Antibody Fv variants against a bacterial carrier domain-containing protein

Target, a carrier domain-containing protein from bacteria: MTEQEIRQILLDALENLFEIDVSQVSGSTHLYEDLEIDSIDAIDLIDHIKRQTGHKLQAEDFRAVRTIDDVVAAVLNKAEQV

Starting Fv, with VH and VL each numbered sequentially: VH: QVQLQESGPGLVKPSETLSLTCTVSGFPVEYGKWHWVRQAPGKGLEWLGVIYYIRYSVYNTPFTSRLTISVDTSKNQFSLKLSSVTAADTAVYYCARGPRKVIRHWGQGTLVTVSS VL: EIVLTQSPDFQSVTPKEKVTITCRASQSVGKYLHWYQQKPDQSPKLLIKHASTLMSGIPSRFSGSGSGTDFTLTINSLEAEDAATYYCQQSESEPYTFGQGTKLEIK

Predicted structure:
């Protein structure tokens, strides 16, 4: 999977799961402070991405994640290990 | 579009268990937070509790001994059981859902009357 | 638990007037304060989330302000269809709680 494909899956998830207007979302957008999702929402996001990509993603893989770019990088890193 | 629909008996006898089911369409029940809220006739809204990750639940303090919220992923439903009911439990019961610490989507509500 | 106190409990209002409803929390809820409109025999309808964010499809005459403990819902030019009961609700901490409601009627 390419970085662009992962980014699109993430943006679609933000819109479909959380009703976020993704037109204002950039790679530097912060999950917690800017998008106002909580830790429960973050786990739902991770689980959704896991199902869409088929990768074995865990909450631990996202412990240091803060921005959209961080999420994309974390997913991309996991995809390359498989 | 997420849709929620309550179903269950409209009449329950005192001391018995009130049991309601919420059927969810357009969104998988294993995601997000799923709430029950009630409103006694002529009264305000009262939050009963929430379930998330299928099995983690938090109940409002007066209900901790009587309330159970559960999920059935095979039917895409979540349910409420309230034991030992009295006339004070007569209310319209709503199921609801919402992300980002917001209760966004509501069912139409179902009236449950507790009477002999 | 966090108690939300609305004011007034009831208000009879002339169309096109400005209406202000307040909600006071017993402790800080940050921005996690939401406003609902409920008409007779209907489910609550979310008007404003996170203190000030107007929901899609809600008329721009509705606005919300405040943070922490003191919040305001404003209807800048009341329409006849705005007659309803309004609730504030906090989601800062569980259990979630609602204000007691404010009923608006048209004169």
């Amino acid at each position: 999977m390419t970085e662009q494909e992962i980014r699109q899956i993430l943006l679609d998830a933000l819109e479909n799961l959380f009703e976020i207007d993704v037109s204002q979302v950039s790679g530097s957008t912060h999950l917690y402070e800017d998008l106002e999702i909580d830790s429960i929402d973050a786990i739902d996001l991770i689980d959704h991405i896991k199902r869409q990509t088929g990768h074995k993603l865990q909450a631990e893989d996202f412990r240091a994640v803060r921005t959209i770019d961080d999420v994309v990088a974390a997913v991309l890193n996991k995809a390359e290990q498989v | 579009q997420v849709q929620l629909q309550e179903s269950g008996p409209g009449l329950v006898k005192p001391s018995e268990t009130l049991s309601l089911t919420c059927t969810v369409s357009g969104f998988p029940v294993e995601y997000g937070k799923w709430h029950w809220v009630r409103q006694a006739p002529g009264k305000g809204l009262e939050w009963l509790g929430v379930i998330y990750y299928i099995r983690y639940s938090v109940y409002n303090t007066p209900f901790t001994s009587r309330l159970t919220i559960s999920v059935d992923t095979s039917k895409n439903q979540f349910s409420l059981k309230l034991s030992s009911v009295t006339a004070a439990d007569t209310a319209v019961y709503y199921c609801a859902r919402g992300p980002r610490k917001v209760i966004r989507h509501w069912g139409q509500g179902t009236l449950v009357t507790v009477s002999s | 638990e966090i108690v939300l106190t609305q004011s007034p409990d009831f208000q009879s209002v002339t169309p096109k007037e400005k209406v202000t409803i307040t909600c006071r929390a017993s402790q800080s809820v940050g921005k996690y304060l939401h406003w609902y409109q409920q008409k007779p025999d209907q489910s609550p309808k979310l008007l404003i989330k996170h203190a000030s964010t107007l929901m899609s499809g809600i008329p721009s005459r509705f606005s919300g302000s405040g943070s922490g403990t003191d919040f305001t819902l404003t209807i800048n030019s009341l329409e006849a269809e705005d007659a309803a009961t309004y609730y504030c609700q906090q989601s800062e901490s569980e259990p979630y709680t609602f204000g007691q409601g404010t009923k608006l009627e048209i004169k």

All structures and outcomes here were predicted by computation, and none was measured in an experiment.

1. VH Arg104Lys, in CDR-H3, ranked about level with the starting design. Arginine and lysine each formed a salt bridge with target Glu19, so the replacement exchanged one long, positive side chain for another. It was not kept.

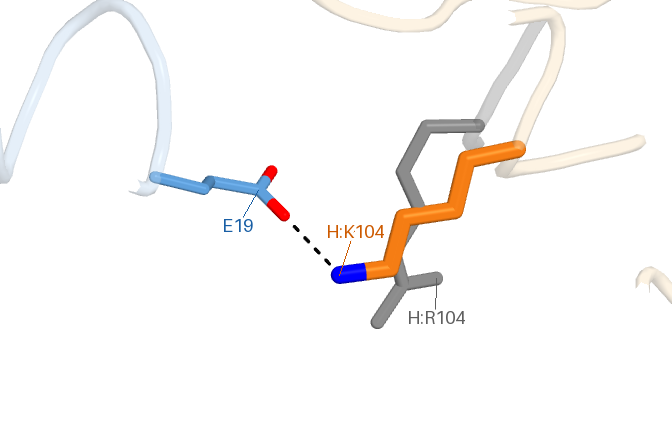
VH Arg104Lys beside target Glu19, with the old side chain in gray, the new one in orange and the target residue in blue. The close-ups each come from a single predicted structure, whose polar contacts are dashed; the text follows the consensus of the predictions, so the two can differ.

2. VH Tyr52Ile, in CDR-H2, left predicted affinity essentially unchanged and was set aside. Isoleucine lay against target Ile40 as tyrosine had, suggesting that this hydrophobic contact did not require an aromatic ring.

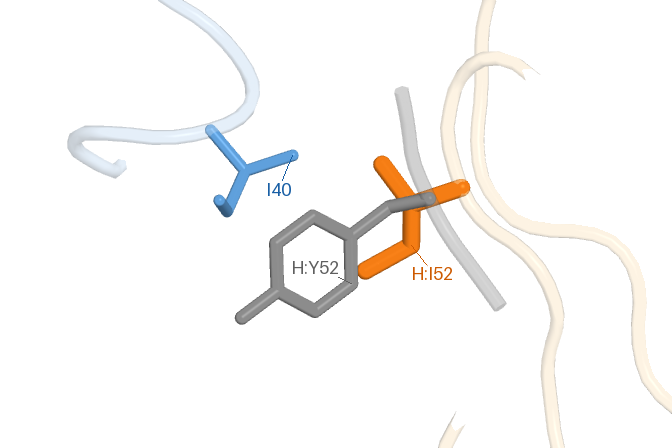
VH Tyr52Ile with target Ile40.

3. VH Lys33Asn, in CDR-H1, ranked lower than the starting design. Lysine had paired with target Asp38 and rested against Ile40, whereas the asparagine candidate could not be placed reliably on the target. A shorter, neutral side chain probably lacked the reach and charge suited to this acidic patch.

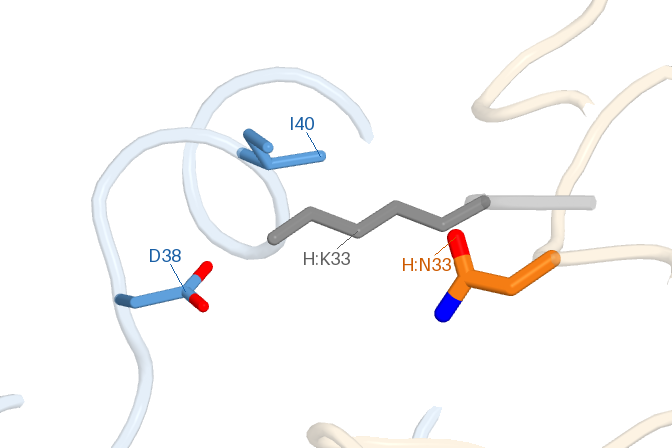
VH Lys33Asn with target Asp38 and Ile40.

4. VH Tyr31Ala, also in CDR-H1, was expected to reduce affinity. Tyrosine had covered a helical surface formed by target Leu17, Asp44, Asp47, His48 and Arg51. No dependable binding arrangement emerged with alanine, whose methyl group was presumably too small to fill that space.

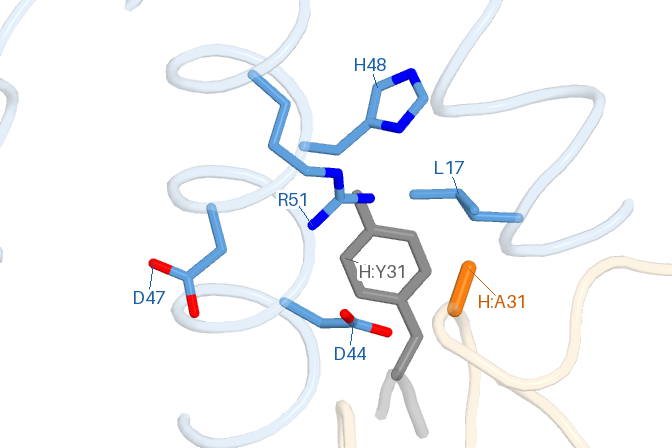
VH Tyr31Ala with target Leu17, Asp44, Asp47, His48 and Arg51.

5. VH Tyr31Met ranked alongside the starting design and was not adopted. Methionine retained the packing against target Leu17, Asp44 and His48, but not Asp47 or Arg51, and VH Arg100 stopped packing against target Glu36. A long, flexible side chain apparently preserved enough of the ring's coverage.

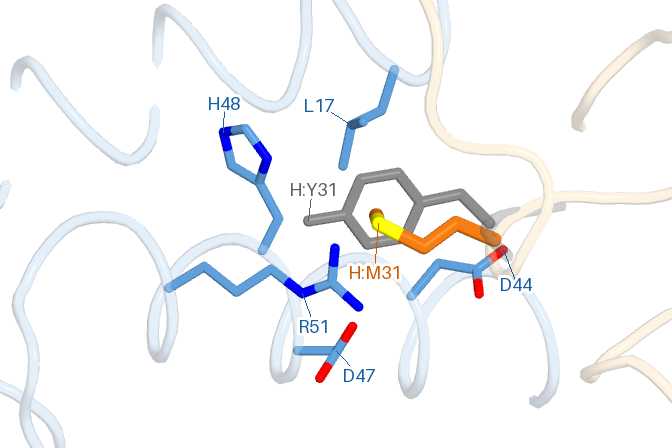
VH Tyr31Met with target Leu17, Asp44, Asp47, His48 and Arg51.

6. With VH Arg104Glu, expected affinity stayed about the same, and the starting design remained the best so far. The salt bridge to target Glu19 gave way to a close approach of negative charges. However, VH Arg97 gained a salt bridge to Glu19 and VH His105 packed against it, which may have offset the repulsion.

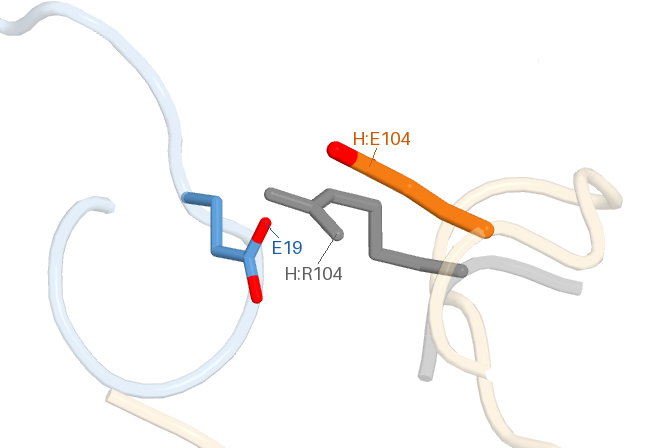
VH Arg104Glu with target Glu19.

7. VH Tyr56Gly, in CDR-H2, was expected to enhance affinity and became the best design so far. Neither residue made a lasting contact with the target, but the interface shifted elsewhere. New salt bridges joined VH Lys33 to target Asp41 and VH Arg97 to target Glu19. VH Arg55 settled against target Ile40, while VH Tyr53 lost its contact with target Ile43. Removing the ring, or adding glycine's backbone freedom, may have let the loops fit the target better.

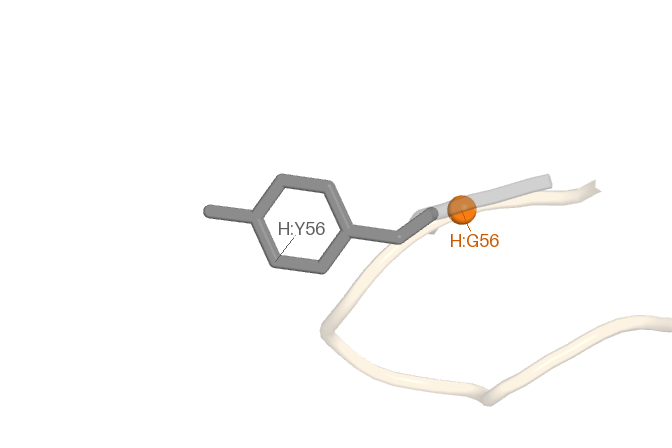
VH Tyr56Gly, with no target residue near enough to be drawn.

8. VH Arg104Lys, now made alongside VH Gly56, ranked higher than the best design so far and was carried forward. The salt bridge to target Glu19 persisted, and VH Arg100 gained one to target Glu36. Because the same replacement had been neutral in candidate 1, its benefit seemed to depend on the background, perhaps through a small adjustment of CDR-H3.

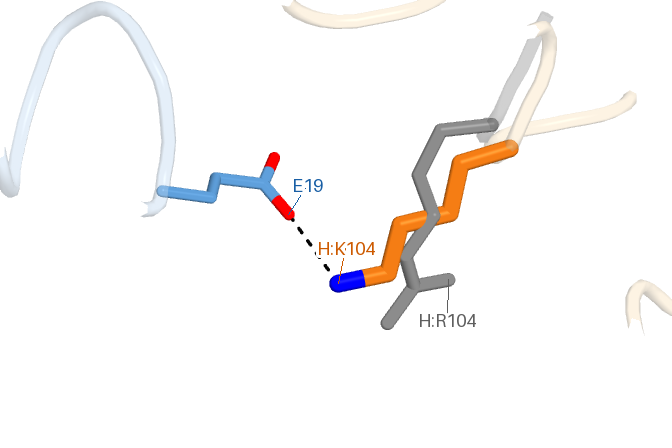
VH Arg104Lys with target Glu19.

9. VH Tyr31Leu ranked below the best design so far, which now carried VH Tyr56Gly/Arg104Lys. In that design, tyrosine lay against target Leu17, Asp44, Asp47 and His48 and hydrogen-bonded to Asp47. Leucine kept only the packing against Asp47, and the salt bridge from VH Arg100 to target Glu36 also disappeared. Shorter and more branched than methionine, leucine seemed less able to span this surface, although the two were tried in different backgrounds.

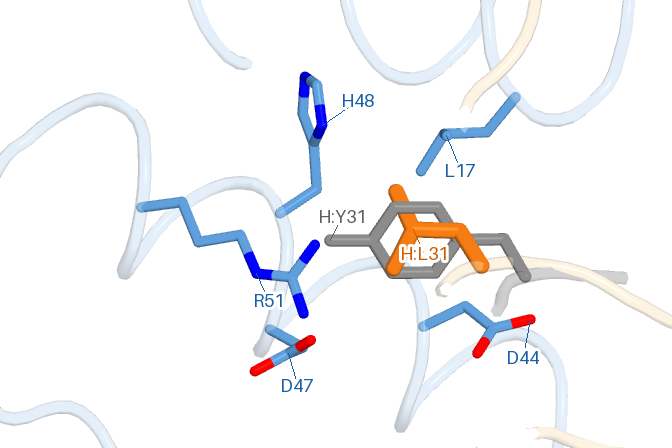
VH Tyr31Leu with target Leu17, Asp44, Asp47, His48 and Arg51.

10. VH Lys33Asn, repeated on the best design so far, was expected to reduce affinity sharply. Lysine here formed salt bridges with target Asp38 and Asp41 while touching Ile40, and asparagine again left the binding position uncertain. The penalty exceeded that in candidate 3, consistent with the lysine having taken on a larger electrostatic role.

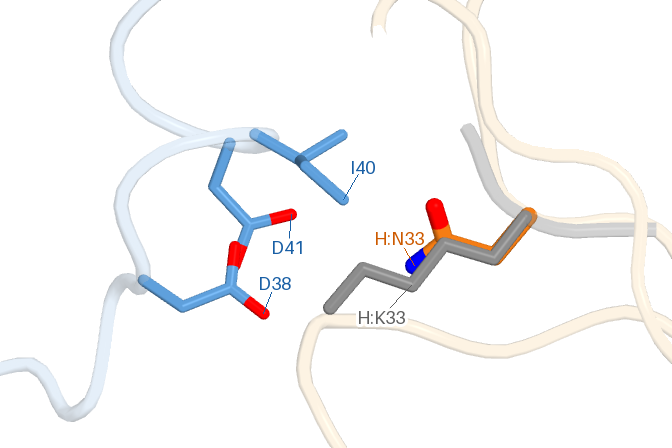
VH Lys33Asn laid onto the earlier design's pose, with target Asp38, Ile40 and Asp41.

11. The candidate with VH Phe27Ile, in CDR-H1, ranked lower. Both side chains contacted target Leu17, but the replacement cost VH Tyr31 its hydrogen bond to target Asp47. The phenyl ring may have helped to shape CDR-H1, or offered Leu17 a better-fitting surface than branched isoleucine did.

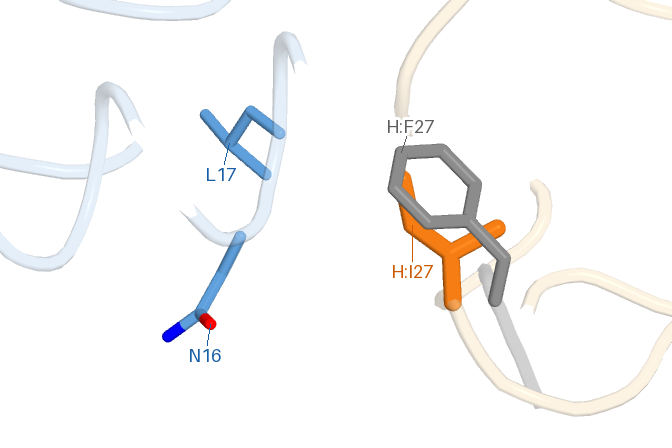
VH Phe27Ile with target Asn16 and Leu17.

12. VH Arg100Gly, in CDR-H3, was expected to reduce affinity. Arginine had hydrogen-bonded to the backbone of target Phe18 and Leu35, packed among Phe18, Ile20, Glu36 and Ile37, and formed a salt bridge with Glu36. Glycine only grazed Phe18 and Asp41. This site appeared to suit arginine's combination of a long hydrocarbon stem and a charged tip that donates hydrogen bonds.

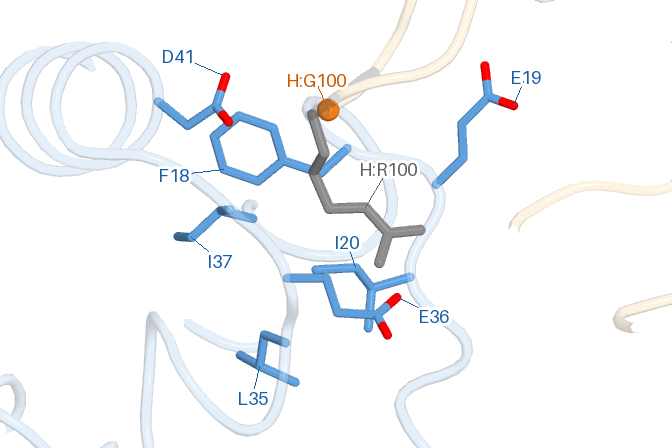
VH Arg100Gly with target Phe18, Glu19, Ile20, Leu35, Glu36, Ile37 and Asp41.

13. VH Tyr31Lys ranked far lower than the best design so far. Tyrosine's broad packing and its hydrogen bond to target Asp47 gave way to a complex too uncertain to interpret. Although target Asp44 and Asp47 might seem to invite a positive charge, the patch also held Leu17, His48 and Arg51, and it probably favored broad, uncharged coverage.

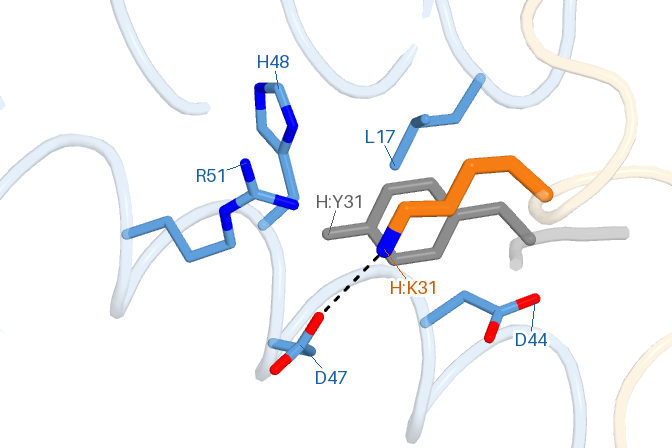
VH Tyr31Lys with target Leu17, Asp44, Asp47, His48 and Arg51.

14. VH Lys101Tyr, in CDR-H3, reduced the expected affinity. Lysine had only brushed target Glu36 and Asp38, whereas tyrosine packed against Glu36, Ile37 and Asp38. Elsewhere, VH His105 stopped packing against target Glu19. The added contact may not have repaid the loss of a positive charge beside this acidic loop.

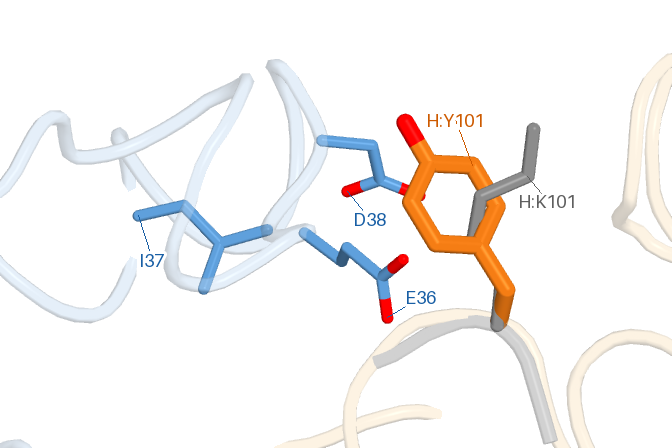
VH Lys101Tyr with target Glu36, Ile37 and Asp38.

15. VH Pro28Ser, in CDR-H1, made no clear difference to the ranking and was not retained. Neither residue engaged the target consistently. The hydrogen bond from VH Tyr31 to target Asp47 and the packing of VH His105 against target Glu19 both disappeared, suggesting that those losses alone did not explain candidates 11 and 14.

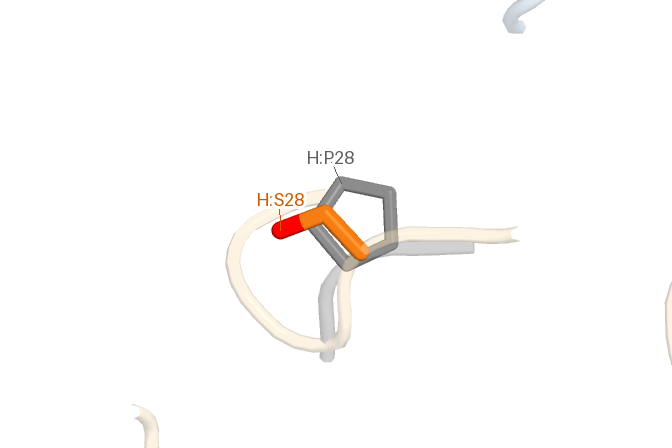
VH Pro28Ser, with no target residue within drawing distance.

16. VH Pro99Val, in CDR-H3, was expected to enhance affinity greatly and became the best design so far. Valine lay against target Phe18 and Glu19 just as proline had, and VH His105 lost its packing against Glu19, so the contacts did not explain the gain. Possibly, releasing proline's backbone constraint eased the loop while keeping a small hydrophobic group beside Phe18.

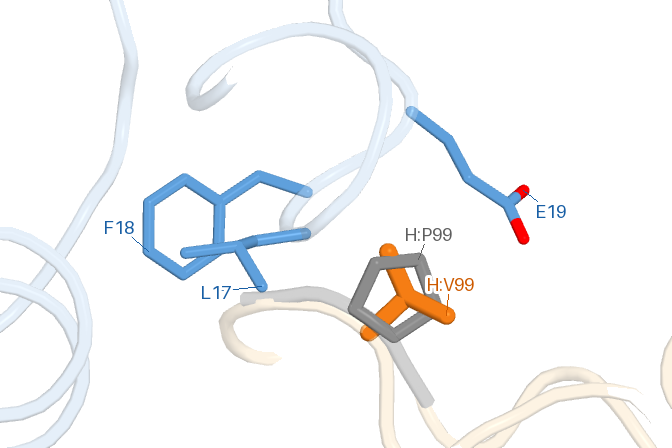
VH Pro99Val with target Leu17, Phe18 and Glu19.

17. VL Glu94Leu, in CDR-L3, ranked on a par with the best design so far and was not kept. Neither side chain held a persistent contact with the target, which was probably why exchanging a negative charge for a hydrophobic group mattered little.

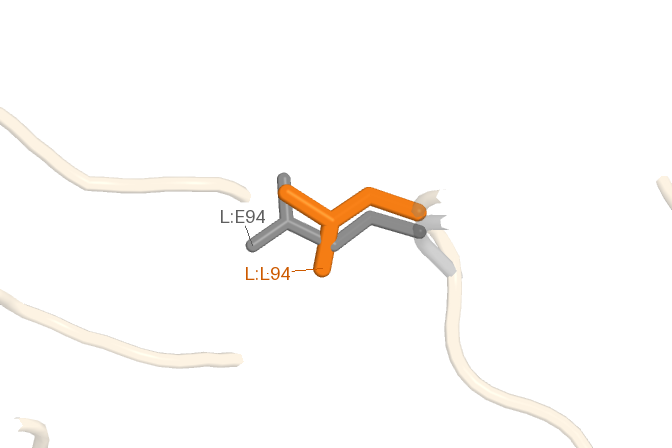
VL Glu94Leu, with no target residue close enough to appear.

The best design overall carried VH Tyr56Gly/Pro99Val/Arg104Lys. It ranked far higher than the starting design, and its interface was predicted with confidence.

Final Fv: VH: QVQLQESGPGLVKPSETLSLTCTVSGFPVEYGKWHWVRQAPGKGLEWLGVIYYIRGSVYNTPFTSRLTISVDTSKNQFSLKLSSVTAADTAVYYCARGVRKVIKHWGQGTLVTVSS VL: EIVLTQSPDFQSVTPKEKVTITCRASQSVGKYLHWYQQKPDQSPKLLIKHASTLMSGIPSRFSGSGSGTDFTLTINSLEAEDAATYYCQQSESEPYTFGQGTKLEIK

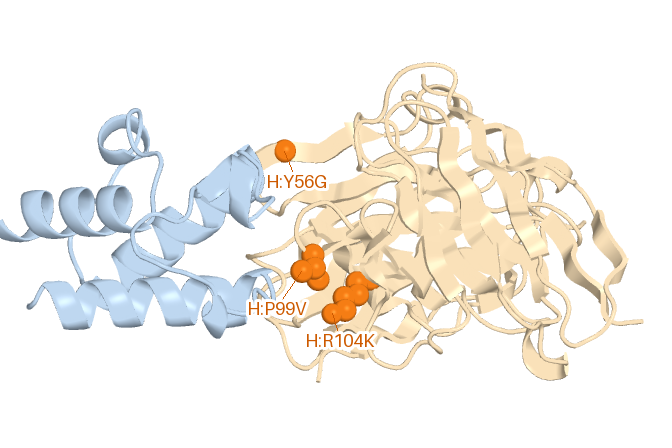
The whole final complex, with the target in pale blue, the Fv in pale orange and the side chains that differ from the start as orange spheres.

Taken together, the predictions favored long, positive side chains facing the target's acidic residues. VH Lys33 paired with target Asp38 and Asp41, while VH Arg100 combined a salt bridge to target Glu36 with backbone hydrogen bonds and hydrophobic packing. Lysine was also preferred to tyrosine at VH 101. Target Glu19 was shared by VH Arg97, Lys104 and His105, which may explain why position 104 tolerated a charge reversal in the starting design. VH Arg55 met target Ile40, Ile43 and Asp44, and VL Lys31 and His50 met target Glu36, although these binder residues were never varied.

Against the helical surface around target Leu17 and His48, the predictions favored large, uncharged side chains: phenylalanine at VH 27 and tyrosine at VH 31, where methionine was tolerated in the starting design. Either tyrosine or isoleucine served at VH 52 against target Ile40. Glycine at VH 56 and valine at VH 99 were preferred, plausibly for their effects on loop shape. The changes to avoid, according to the predictions, were removing the positive side chains at VH 33, 100 or 101, exchanging the ring at VH 27 for isoleucine, and placing alanine, leucine or lysine at VH 31.